Redesigning a nanobody against a polyketide cyclase: lecture notes on single and paired mutations

The target was a polyketide cyclase from Alphaproteobacteria, and the sequence shown may be only one domain of it. The binder was a nanobody, a single antibody domain that meets its target through three loops, CDR1 to CDR3. Structures and outcomes alike were computed, not measured, so whether any of these designs really binds is unknown.

Target sequence: MSKDTDLTLERTLNAPRDLVWRAWTTPEHLRKWWAPKPYETTEVEMDLRPGGKFRARMIGPDDFDTGDKGEGCFLEIVEGEKIVWTTALAGGWRPNAPDGEECGGLIFTAVLTFSDAGDGRTHYRVLAMHTTPEGAKAHADMGFHEGWGTCADQLGEVAATLKG
Starting nanobody: QVQLVESGGGLVQPGGSLRLSCAASGIILSKYSMGWYRQAPGKQRELVARSYRGGSTIYADSVKGRFTISRDNDKSTVYLQMNSLKPEDTAVYYCNIIRMFMGYPDDKGSWGQGTQVTVSS

Here is the predicted structure of the unmutated complex.
């Protein structure tokens, strides 16, 4: 069964796996779905390889703006099947500072898997692994399931607009 | 628009207690996660405690078991109960909104003047 340090989300997306993959791995497409409304993704930096930088700038209500914060790192890429990335590292495997005076964000590693669900659909699964049960609970209390769920639904919508 | 005013600091002997208050206006407190931070002279500001909007709390290792963060959403106030105070707890204490969405921190923060806590004999 799942550990108390882990959060999971699953969706069956109404788009073929290769389109879901393209919507995830193409920065111009990712910025359309990566943030649930009313938040918006305004910048994406994606070096899609192990050790590559992954950063998305989000803006939202009350002048929320992540600026140049929130840089993470890809750990594993299996074409069309799996993406692993972490907030613990910046590009080039450089450790991110933990919480400092600016509340440096949550530490987790996300494992995303993509598989065929039949009828031109994709089974999309997210596993977010945290350092402690308290961190996972904090992430859930901040709205993990609502936020990542809405983003997954948006991913399916964007993927469905792409042409094969 | 958001205004955070810290109070309750003072001079206390080692082993003593203080209760800090953070009065928040311009927000609906129950919708936000809040943190207490401190900065000693010549040191970087550090997290002391967090109260997430969903009820979870976390504490820095140096204060765990001695400090308790709590909130009163009706009074729009966040508290830090500090027990068994030590000289190394001497610092200016600040509260702030934890501006984080889906694990992404806000680039900008608005810090008040804080409240001084001095622990000495």
């Amino acid at each position: 069964m799942s550990k108390d340090t882990d959060l999971t989300l699953e969706r069956t997306l109404n788009a073929p796996r290769d389109l879901v993959w393209r919507a995830w791995t193409t920065p111009e497409h990712l910025r359309k779905w990566w943030a649930p409304k009313p938040y918006e993704t305004t910048e994406v930096e994606m070096d899609l390889r192990p050790g590559g930088k992954f950063r998305a700038r989000m803006i939202g209500p009350d002048d929320f703006d992540t600026g140049d914060k929130g840089e993470g790192c890809f750990l594993e890429i299996v074409e069309g099947e799996k993406i692993v990335w972490t907030t613990a590292l910046a590009g080039g495997w450089r450790p991110n500072a933990p919480d400092g005076e600016e509340c440096g964000g949550l530490i987790f590693t996300a494992v995303l898997t993509f598989s065929d669900a039949g009828d031109g659909r994709t089974h999309y699964r997210v596993l977010a692994m945290h350092t402690t049960p308290e961190g996972a609970k904090a992430h859930a209390d901040m709205g993990f399931h609502e936020g990542w769920g809405t983003c997954a639904d948006q991913l399916g919508e964007v993927a469905a607009t792409l042409k094969g | 628009q958001v205004q955070l005013v810290e109070s309750g600091g003072g001079l206390v002997q080692p082993g003593g207690s203080l209760r800090l208050s953070c009065a928040a206006s311009g927000i609906i407190l129950s919708k936000y996660s809040m943190g207490w931070y401190r900065q000693a002279p010549g040191k970087q500001r550090e997290l002391v405690a967090r109260s997430y909007r969903g009820g979870s709390t976390i504490y820095a290792d140096s204060v765990k078991g001695r400090f308790t963060i709590s909130r009163d959403n009706d009074k729009s106030t966040v508290y830090l109960q500090m027990n068994s105070l030590k000289p190394e707890d001497t610092a200016v204490y600040y509260c702030n909104i934890i501006r984080m969405f889906m694990g992404y921190p806000d680039d900008k923060g608005s810090w008040g003047q804080g409240t001084q806590v001095t622990v000495s004999s």

Residues are numbered sequentially along each chain, not by an antibody scheme. In the starting model, CDR3 did most of the work. Its Phe101 lay against the target's Pro36 and Met58, Met102 against the target's Trp148, and Tyr104 sat among Trp34, Ala56, Met58 and Thr66 of the target, with a hydrogen bond to Trp34. Nearby, the binder's Arg99, Asp106 and Asp107 met a polar target loop running from Asp62 to Lys69. On the other side, CDR2 placed Tyr52 and Ser56 against target helix residues Ala138, Asp141 and Met142. Each mutant below was compared with the parent, meaning the best design so far.

1. The first mutant combined a CDR2 and a CDR3 mutation, Ser56Gly/Asp106Met. The thing to know about Ser56Gly/Asp106Met is that it was predicted to weaken the interaction with the target. In the parent, Ser56 hydrogen-bonded to the target's Asp141, and Asp106 touched Phe64 and hydrogen-bonded to the backbone of Asp65. The mutant's modelled complex was too uncertain to assign new contacts. Neither glycine nor methionine can replace the polar side-chain bonds, which may be the reason, but the two effects cannot be separated. The parent was kept.

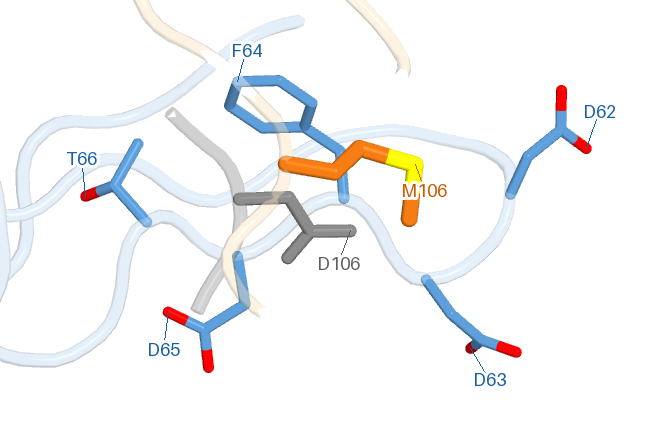
Asp106Met in close-up, with the old side chain in gray, the new one in orange and target residues including Phe64 and Asp65 in blue. Here and below, any dashes link polar atoms that lie close in one sampled model; the text follows the consensus of the predictions, so the two can differ.

2. The next mutant changed CDR3 position 106 alone, Asp106Tyr. Our model suggests that Asp106Tyr hindered recognition of the target. The parent's aspartate was small and charged, touching the target's Phe64 and bonding to the backbone of Asp65. With tyrosine, no trustworthy placement emerged. A plausible inference is that a bulky aromatic ring suited this polar spot poorly. The parent stayed in place.

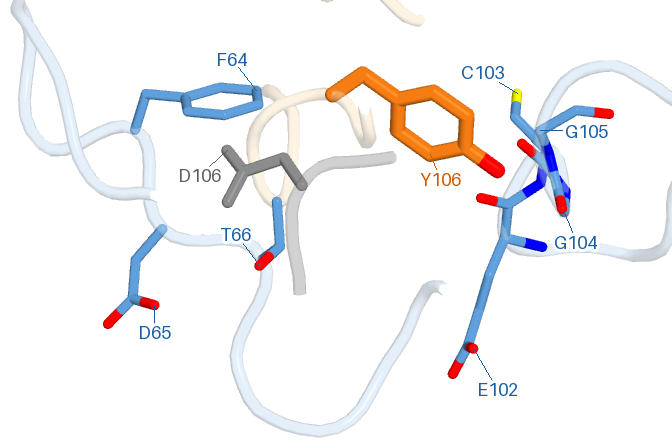
Asp106Tyr laid onto the earlier design's pose, near target residues Phe64, Asp65 and Thr66.

3. Two CDR3 positions changed together in Gly103Ser/Asp107Tyr. For Gly103Ser/Asp107Tyr, predicted binding to the target was lower. Gly103 had only grazed the target's Gly105, Leu106 and His139. Asp107 paired backbone to backbone with Asp65 and lay against Lys69, though close to the like-charged Asp68. The model gave no reliable view of the new contacts. Serine adds bulk where glycine had no side chain, which may have contributed, but this pair does not show which mutation mattered. The parent was unchanged.

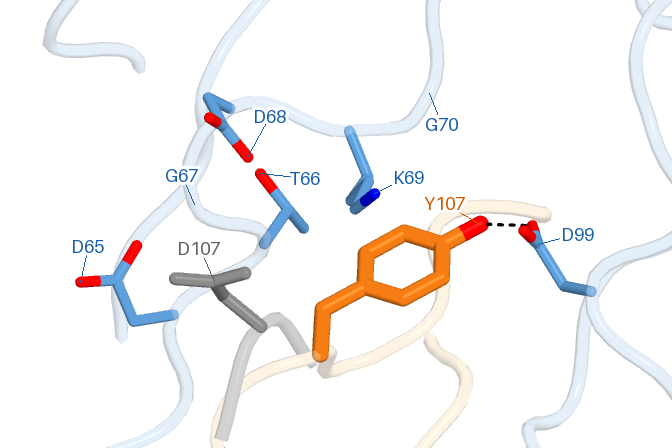
Asp107Tyr in close-up, with target residues including Asp65, Asp68 and Lys69.

4. Another pair joined CDR2 and CDR3, Ser56Gln/Arg99Asn. Applied to the parent, Ser56Gln/Arg99Asn was predicted to disfavor binding. Ser56 had held the target's Asp141, while the Arg99 side chain reached the backbone of Asp62 and lay against Phe64. The new complex was not modelled with confidence. Asparagine is shorter than arginine and carries no positive charge to offer the acidic Asp62, a possible reason, although the larger glutamine at 56 may also have cost something. The design to beat remained the starting one.

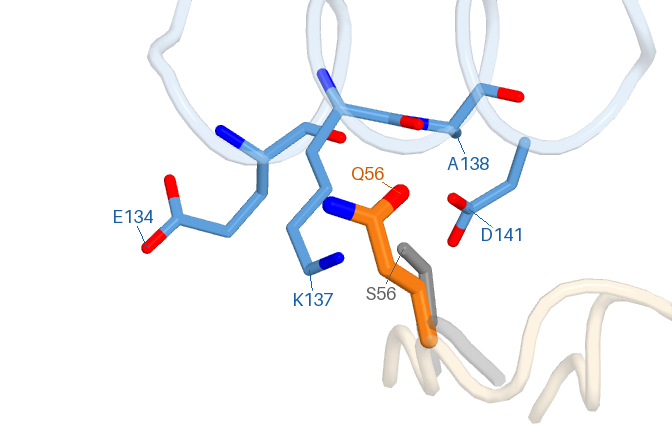
Ser56Gln laid onto the earlier design's pose, beside target residues Glu134, Lys137, Ala138 and Asp141.

5. Here one CDR3 mutation was tested by itself, Gly103Ser. The thing to know about Gly103Ser is that it was predicted to weaken the interaction with the target. The glycine made only slight contact with the target's Gly105, Leu106 and His139, so no strong interaction was there to lose. The position of the serine in the complex was left unresolved. The added side chain may have been unwelcome in a close-fitting spot. This result also means that Gly103Ser could have contributed to the previous pair's poor showing. The parent stood.

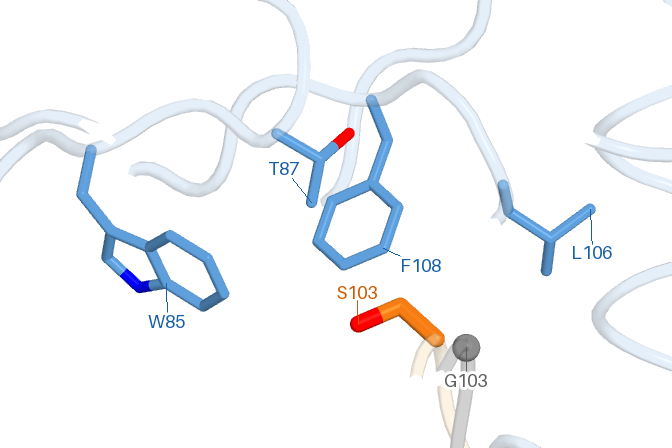
Gly103Ser in close-up, with target residues Trp85, Thr87, Leu106 and Phe108.

6. Next came a swap of one hydrophobic CDR3 residue for another, Met100Leu. Our model suggests that Met100Leu hindered recognition of the target. Met100 had rested against the target's Gly105, Leu106 and Met142. Leucine is also greasy but branched and less flexible, so shape rather than polarity may have been at issue. The mutant's pose was too doubtful to test that idea. The parent carried on.

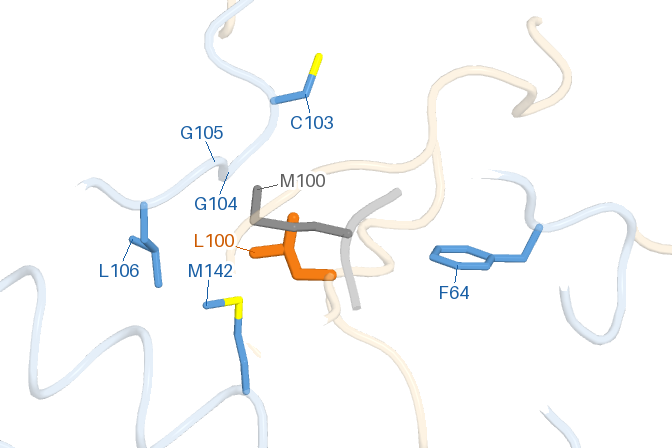
Met100Leu in close-up, around target residues Gly105, Leu106 and Met142.

7. The mutation in this mutant kept a positive charge in CDR3, Lys108Arg. For Lys108Arg, predicted binding to the target was lower. Lys108 made only marginal contact with the target's Asp65, and arginine would be expected to tolerate an acidic neighbor equally well. The contacts do not explain the drop, and the new complex was not placed with confidence. The parent was retained.

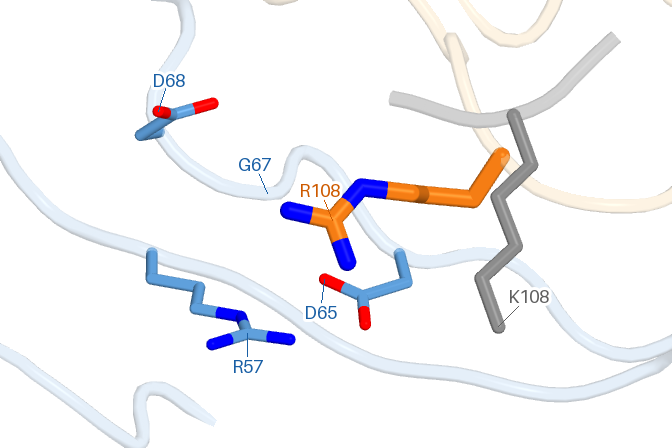
Lys108Arg in close-up, near target residues Arg57, Asp65, Gly67 and Asp68.

8. The next mutation introduced an acidic side chain late in CDR3, Gly109Glu. Applied to the parent, Gly109Glu was predicted to favor binding. Gly109 had no steady contact with the target, whereas Glu109 formed a salt bridge with the target's Lys69. Around it, the binder's Asp106 traded its side-chain bond to the Asp65 backbone for a bond from its own backbone to Lys69, and Lys108 gained a bond to the backbone of Asp63. Ser56 lost its backbone bond to Asp141 but kept the side-chain one. The pairing of opposite charges is the likeliest reason for the gain. This mutant became the new parent.

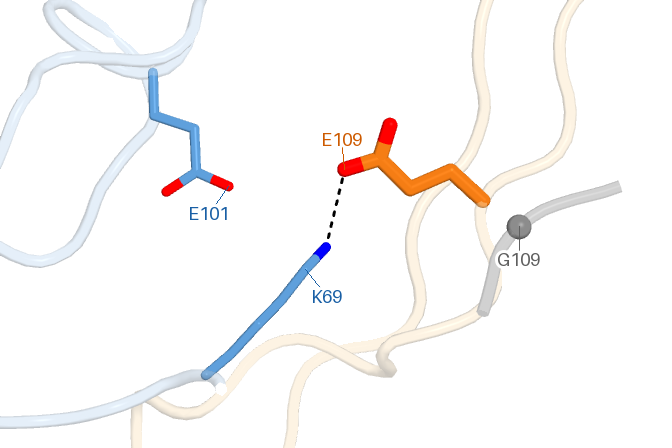
Gly109Glu in close-up, with target residues Lys69 and Glu101.

9. Two CDR2 positions changed next, Arg50Lys/Ser56His. The thing to know about Arg50Lys/Ser56His is that it was predicted to weaken the interaction with the target. In the parent, Arg50 lay against the target's Gly104, while Ser56 touched Ala138 and hydrogen-bonded to Asp141. No dependable contacts could be read for the new residues. Histidine is much larger than serine, which may have disturbed the fit, but the pair leaves the share of each mutation open. The Gly109Glu design remained the parent.

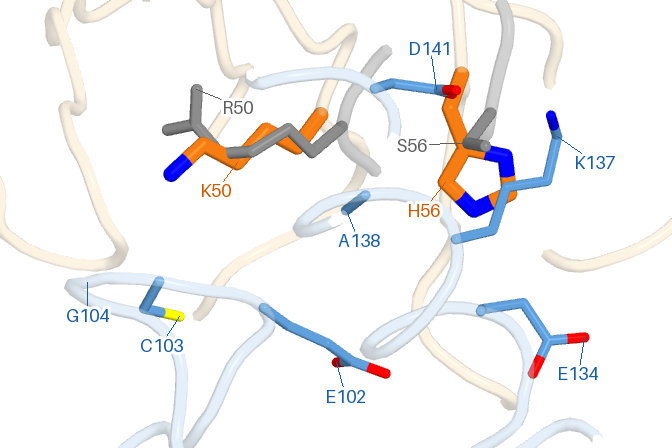
Ser56His and Arg50Lys in close-up, with target residues including Gly104, Ala138 and Asp141.

10. This mutant paired a CDR2 mutation with one in CDR3, Ser56Gly/Phe101Tyr. Our model suggests that Ser56Gly/Phe101Tyr hindered recognition of the target. Ser56 had bonded to the target's Asp141, and Phe101 was nestled among Pro36, Tyr39, Met58 and Phe64. The new arrangement was not confidently modelled. Glycine has no side chain with which to keep the bond to Asp141, a possible reason, but the phenylalanine change came with it. The parent did not change.

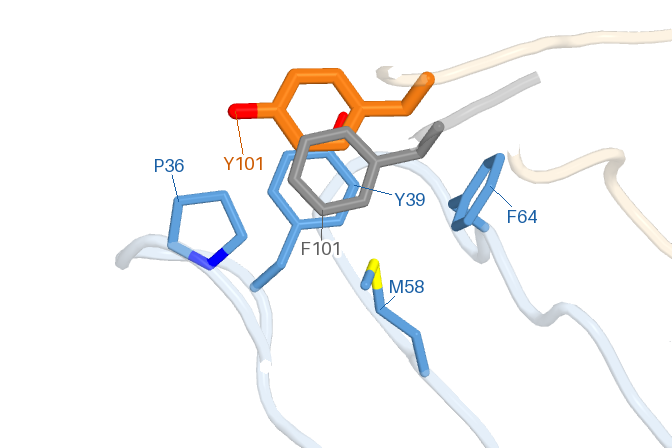
Phe101Tyr in close-up, among target residues Pro36, Tyr39, Met58 and Phe64.

11. Two CDR3 mutations were made together, Arg99Lys/Pro105Ser. For Arg99Lys/Pro105Ser, predicted binding to the target was higher. Lys99 kept the bond to the Asp62 backbone and the contact with Phe64, and also lay against Asp62 itself. Ser105 now touched the target's Gly104, where Pro105 had only brushed Thr66 and Lys69. Elsewhere, Tyr104 bonded to Trp34, and Met102 reached Gly147. Keeping a positive charge beside Asp62 probably helped, though the pair cannot say which mutation brought the gain. The double mutant became the parent.

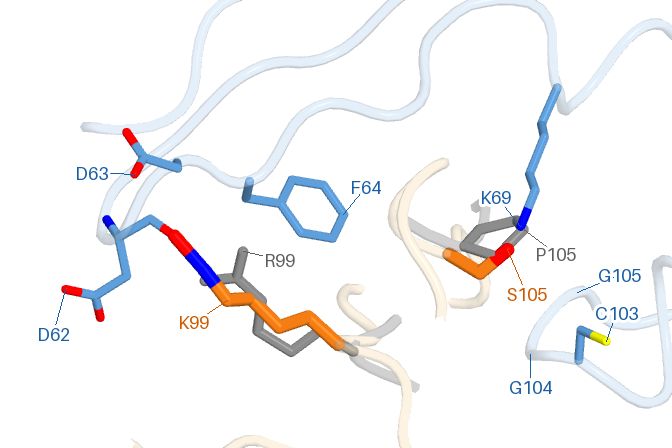
Arg99Lys and Pro105Ser in close-up, with target residues including Asp62, Phe64 and Gly104.

12. A CDR3 mutation seen earlier in a pair was now made alone, Phe101Tyr. Applied to the parent, Phe101Tyr was predicted to be about binding-neutral. Tyr101 stayed against the target's Pro36, Tyr39 and Phe64 but lost Met58. Met102 gained a backbone pairing with Met142, and Ser56 gained contact with Lys137. The ring was preserved, and the added hydroxyl seemingly brought no clear advantage. With no improvement, the parent was kept.

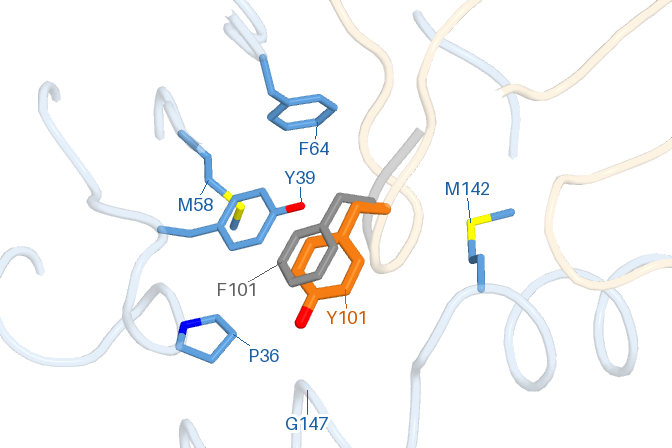
Phe101Tyr in close-up, with target residues including Pro36, Tyr39, Met58 and Phe64.

13. The converse change, removing a hydroxyl, was made in CDR3 as Tyr104Phe. The thing to know about Tyr104Phe is that it was predicted to leave the interaction with the target much as it was. The hydrogen bond to the target's Trp34 and the contact with Thr66 went, while Met58 was kept and Trp85 was added. Gly103 also gained a backbone pairing with Leu106. The new contacts may have offset the lost bond, since the aromatic ring remained. The parent again stayed.

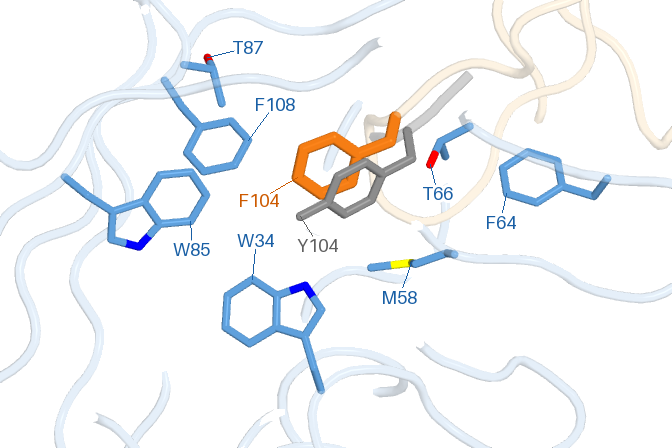
Tyr104Phe in close-up, with target residues including Trp34, Met58, Thr66 and Trp85.

14. A single CDR2 mutation followed, Arg50Asn. Our model suggests that Arg50Asn hindered recognition of the target. Arg50 had rested on the target's Glu102 and Cys103, whereas Asn50 only skimmed Cys103. CDR2 gained bonds through Arg53, Gly54 and Ser56, but Lys31 lost its salt bridge with Asp62 and Lys99 its bond to the Asp62 backbone. Asparagine is smaller and uncharged, which probably explains the reduced contact at position 50. The parent was not replaced.

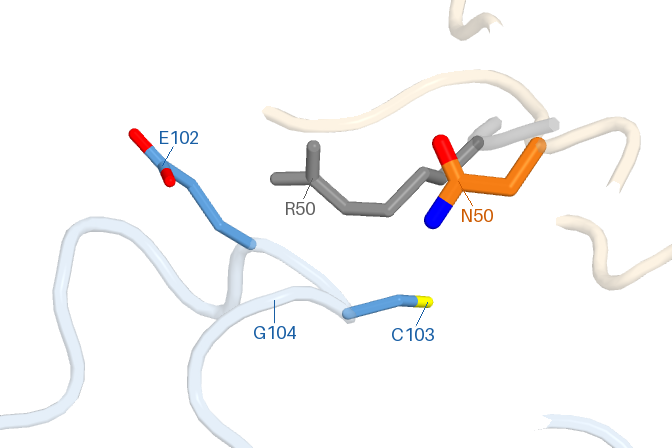
Arg50Asn in close-up, with target residues Glu102, Cys103 and Gly104.

15. A charge was reversed in CDR3 by Asp107Lys. For Asp107Lys, predicted binding to the target was higher. Asp107 had sat close to the like-charged Asp65. Lys107 formed a salt bridge with that residue and kept the backbone pairing, although it now lay near the target's positive Arg57, and Lys108 lost its bond to the Asp63 backbone. Turning a repulsion into an attraction is the likely reason. This mutant was carried forward as the parent.

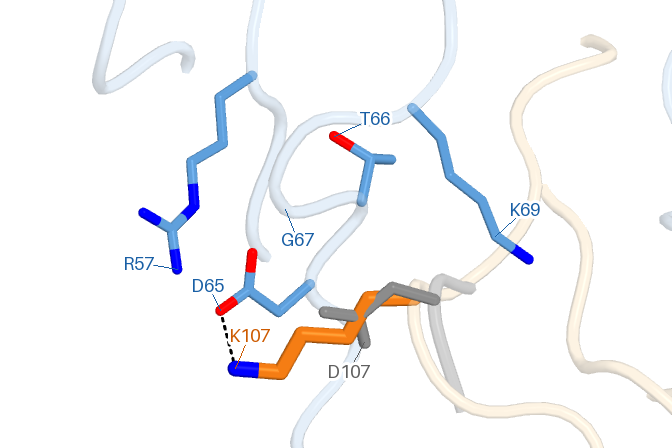
Asp107Lys in close-up, with target residues including Arg57, Asp65 and Gly67.

16. The last mutant trimmed two hydrophobic residues, one in CDR1 and one in CDR3, Met34Ala/Ile98Val. Applied to the parent, Met34Ala/Ile98Val was predicted to favor binding. Neither new side chain had a steady contact with the target, and of the old ones only Ile98 had even grazed it, at Lys69. The changes appeared elsewhere: Lys99 formed a salt bridge with Asp62, and Met102 paired with the Met142 backbone, while Asp106 lost its side-chain bond to the Asp65 backbone. Any benefit was therefore probably indirect, and the contacts do not show how it arose or which mutation produced it. This mutant replaced the parent.

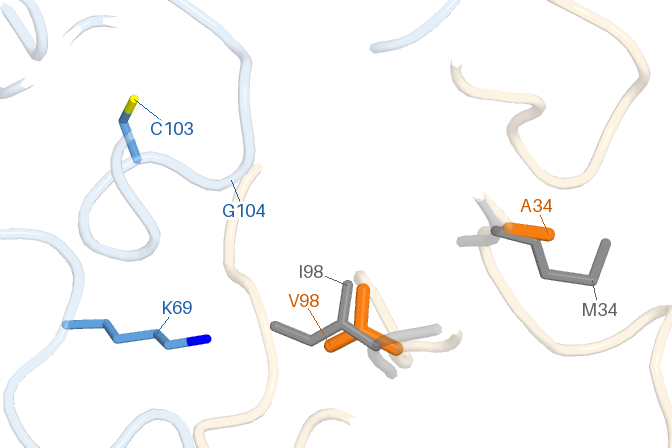
Ile98Val and Met34Ala in close-up, with target residues Lys69, Cys103 and Gly104.

That mutant was the best overall, and its predicted binding was far better than the starting design's. It carried six mutations: Met34Ala, Ile98Val, Arg99Lys, Pro105Ser, Asp107Lys and Gly109Glu.

Final nanobody: QVQLVESGGGLVQPGGSLRLSCAASGIILSKYSAGWYRQAPGKQRELVARSYRGGSTIYADSVKGRFTISRDNDKSTVYLQMNSLKPEDTAVYYCNIVKMFMGYSDKKESWGQGTQVTVSS

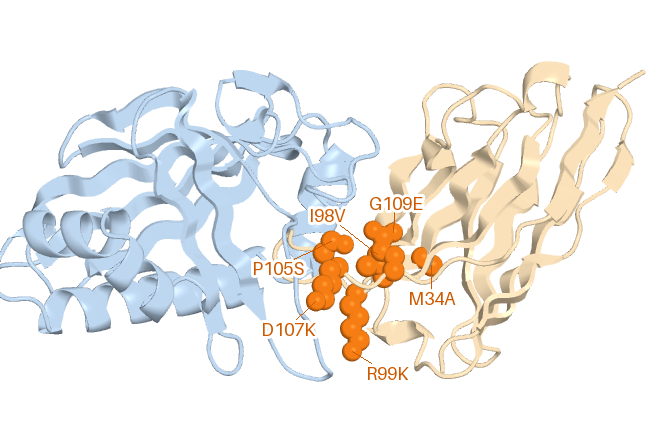
The whole final complex, with the target in pale blue, the binder in pale orange and the side chains that differ from the start shown as orange spheres.

What does this target want from a binder? The predictions favor charges matched to its polar loop. The clearest cases, each tested alone, were a glutamate at binder position 109 facing the target's Lys69 and a lysine at 107 facing Asp65. A positive residue at 99, near Asp62, also looks suitable, though lysine there was tested only alongside Pro105Ser.

Beside that loop, the predictions favor aromatic rings at 101 and 104, set against a surface that includes Met58. Phenylalanine and tyrosine scarcely differed at either position when swapped alone. Methionine at 100 was preferred to leucine. Tyr52 and Met102 also made contact in the final model but were never varied.

Some positions seemed intolerant. Serine at 103, arginine at 108, asparagine at 50 and tyrosine at 106 were each disfavored alone, which argues for keeping glycine, lysine, arginine and aspartate there. Serine at 56, bonded to Asp141, is probably best kept too, but its replacements by glycine, glutamine and histidine were always tested with a second mutation. Smaller residues at 34 and 98 were favored only as a pair. Above all, the predictions advise against placing like charges together without a compensating partner, bulk at Gly103, or a large aromatic in place of Asp106.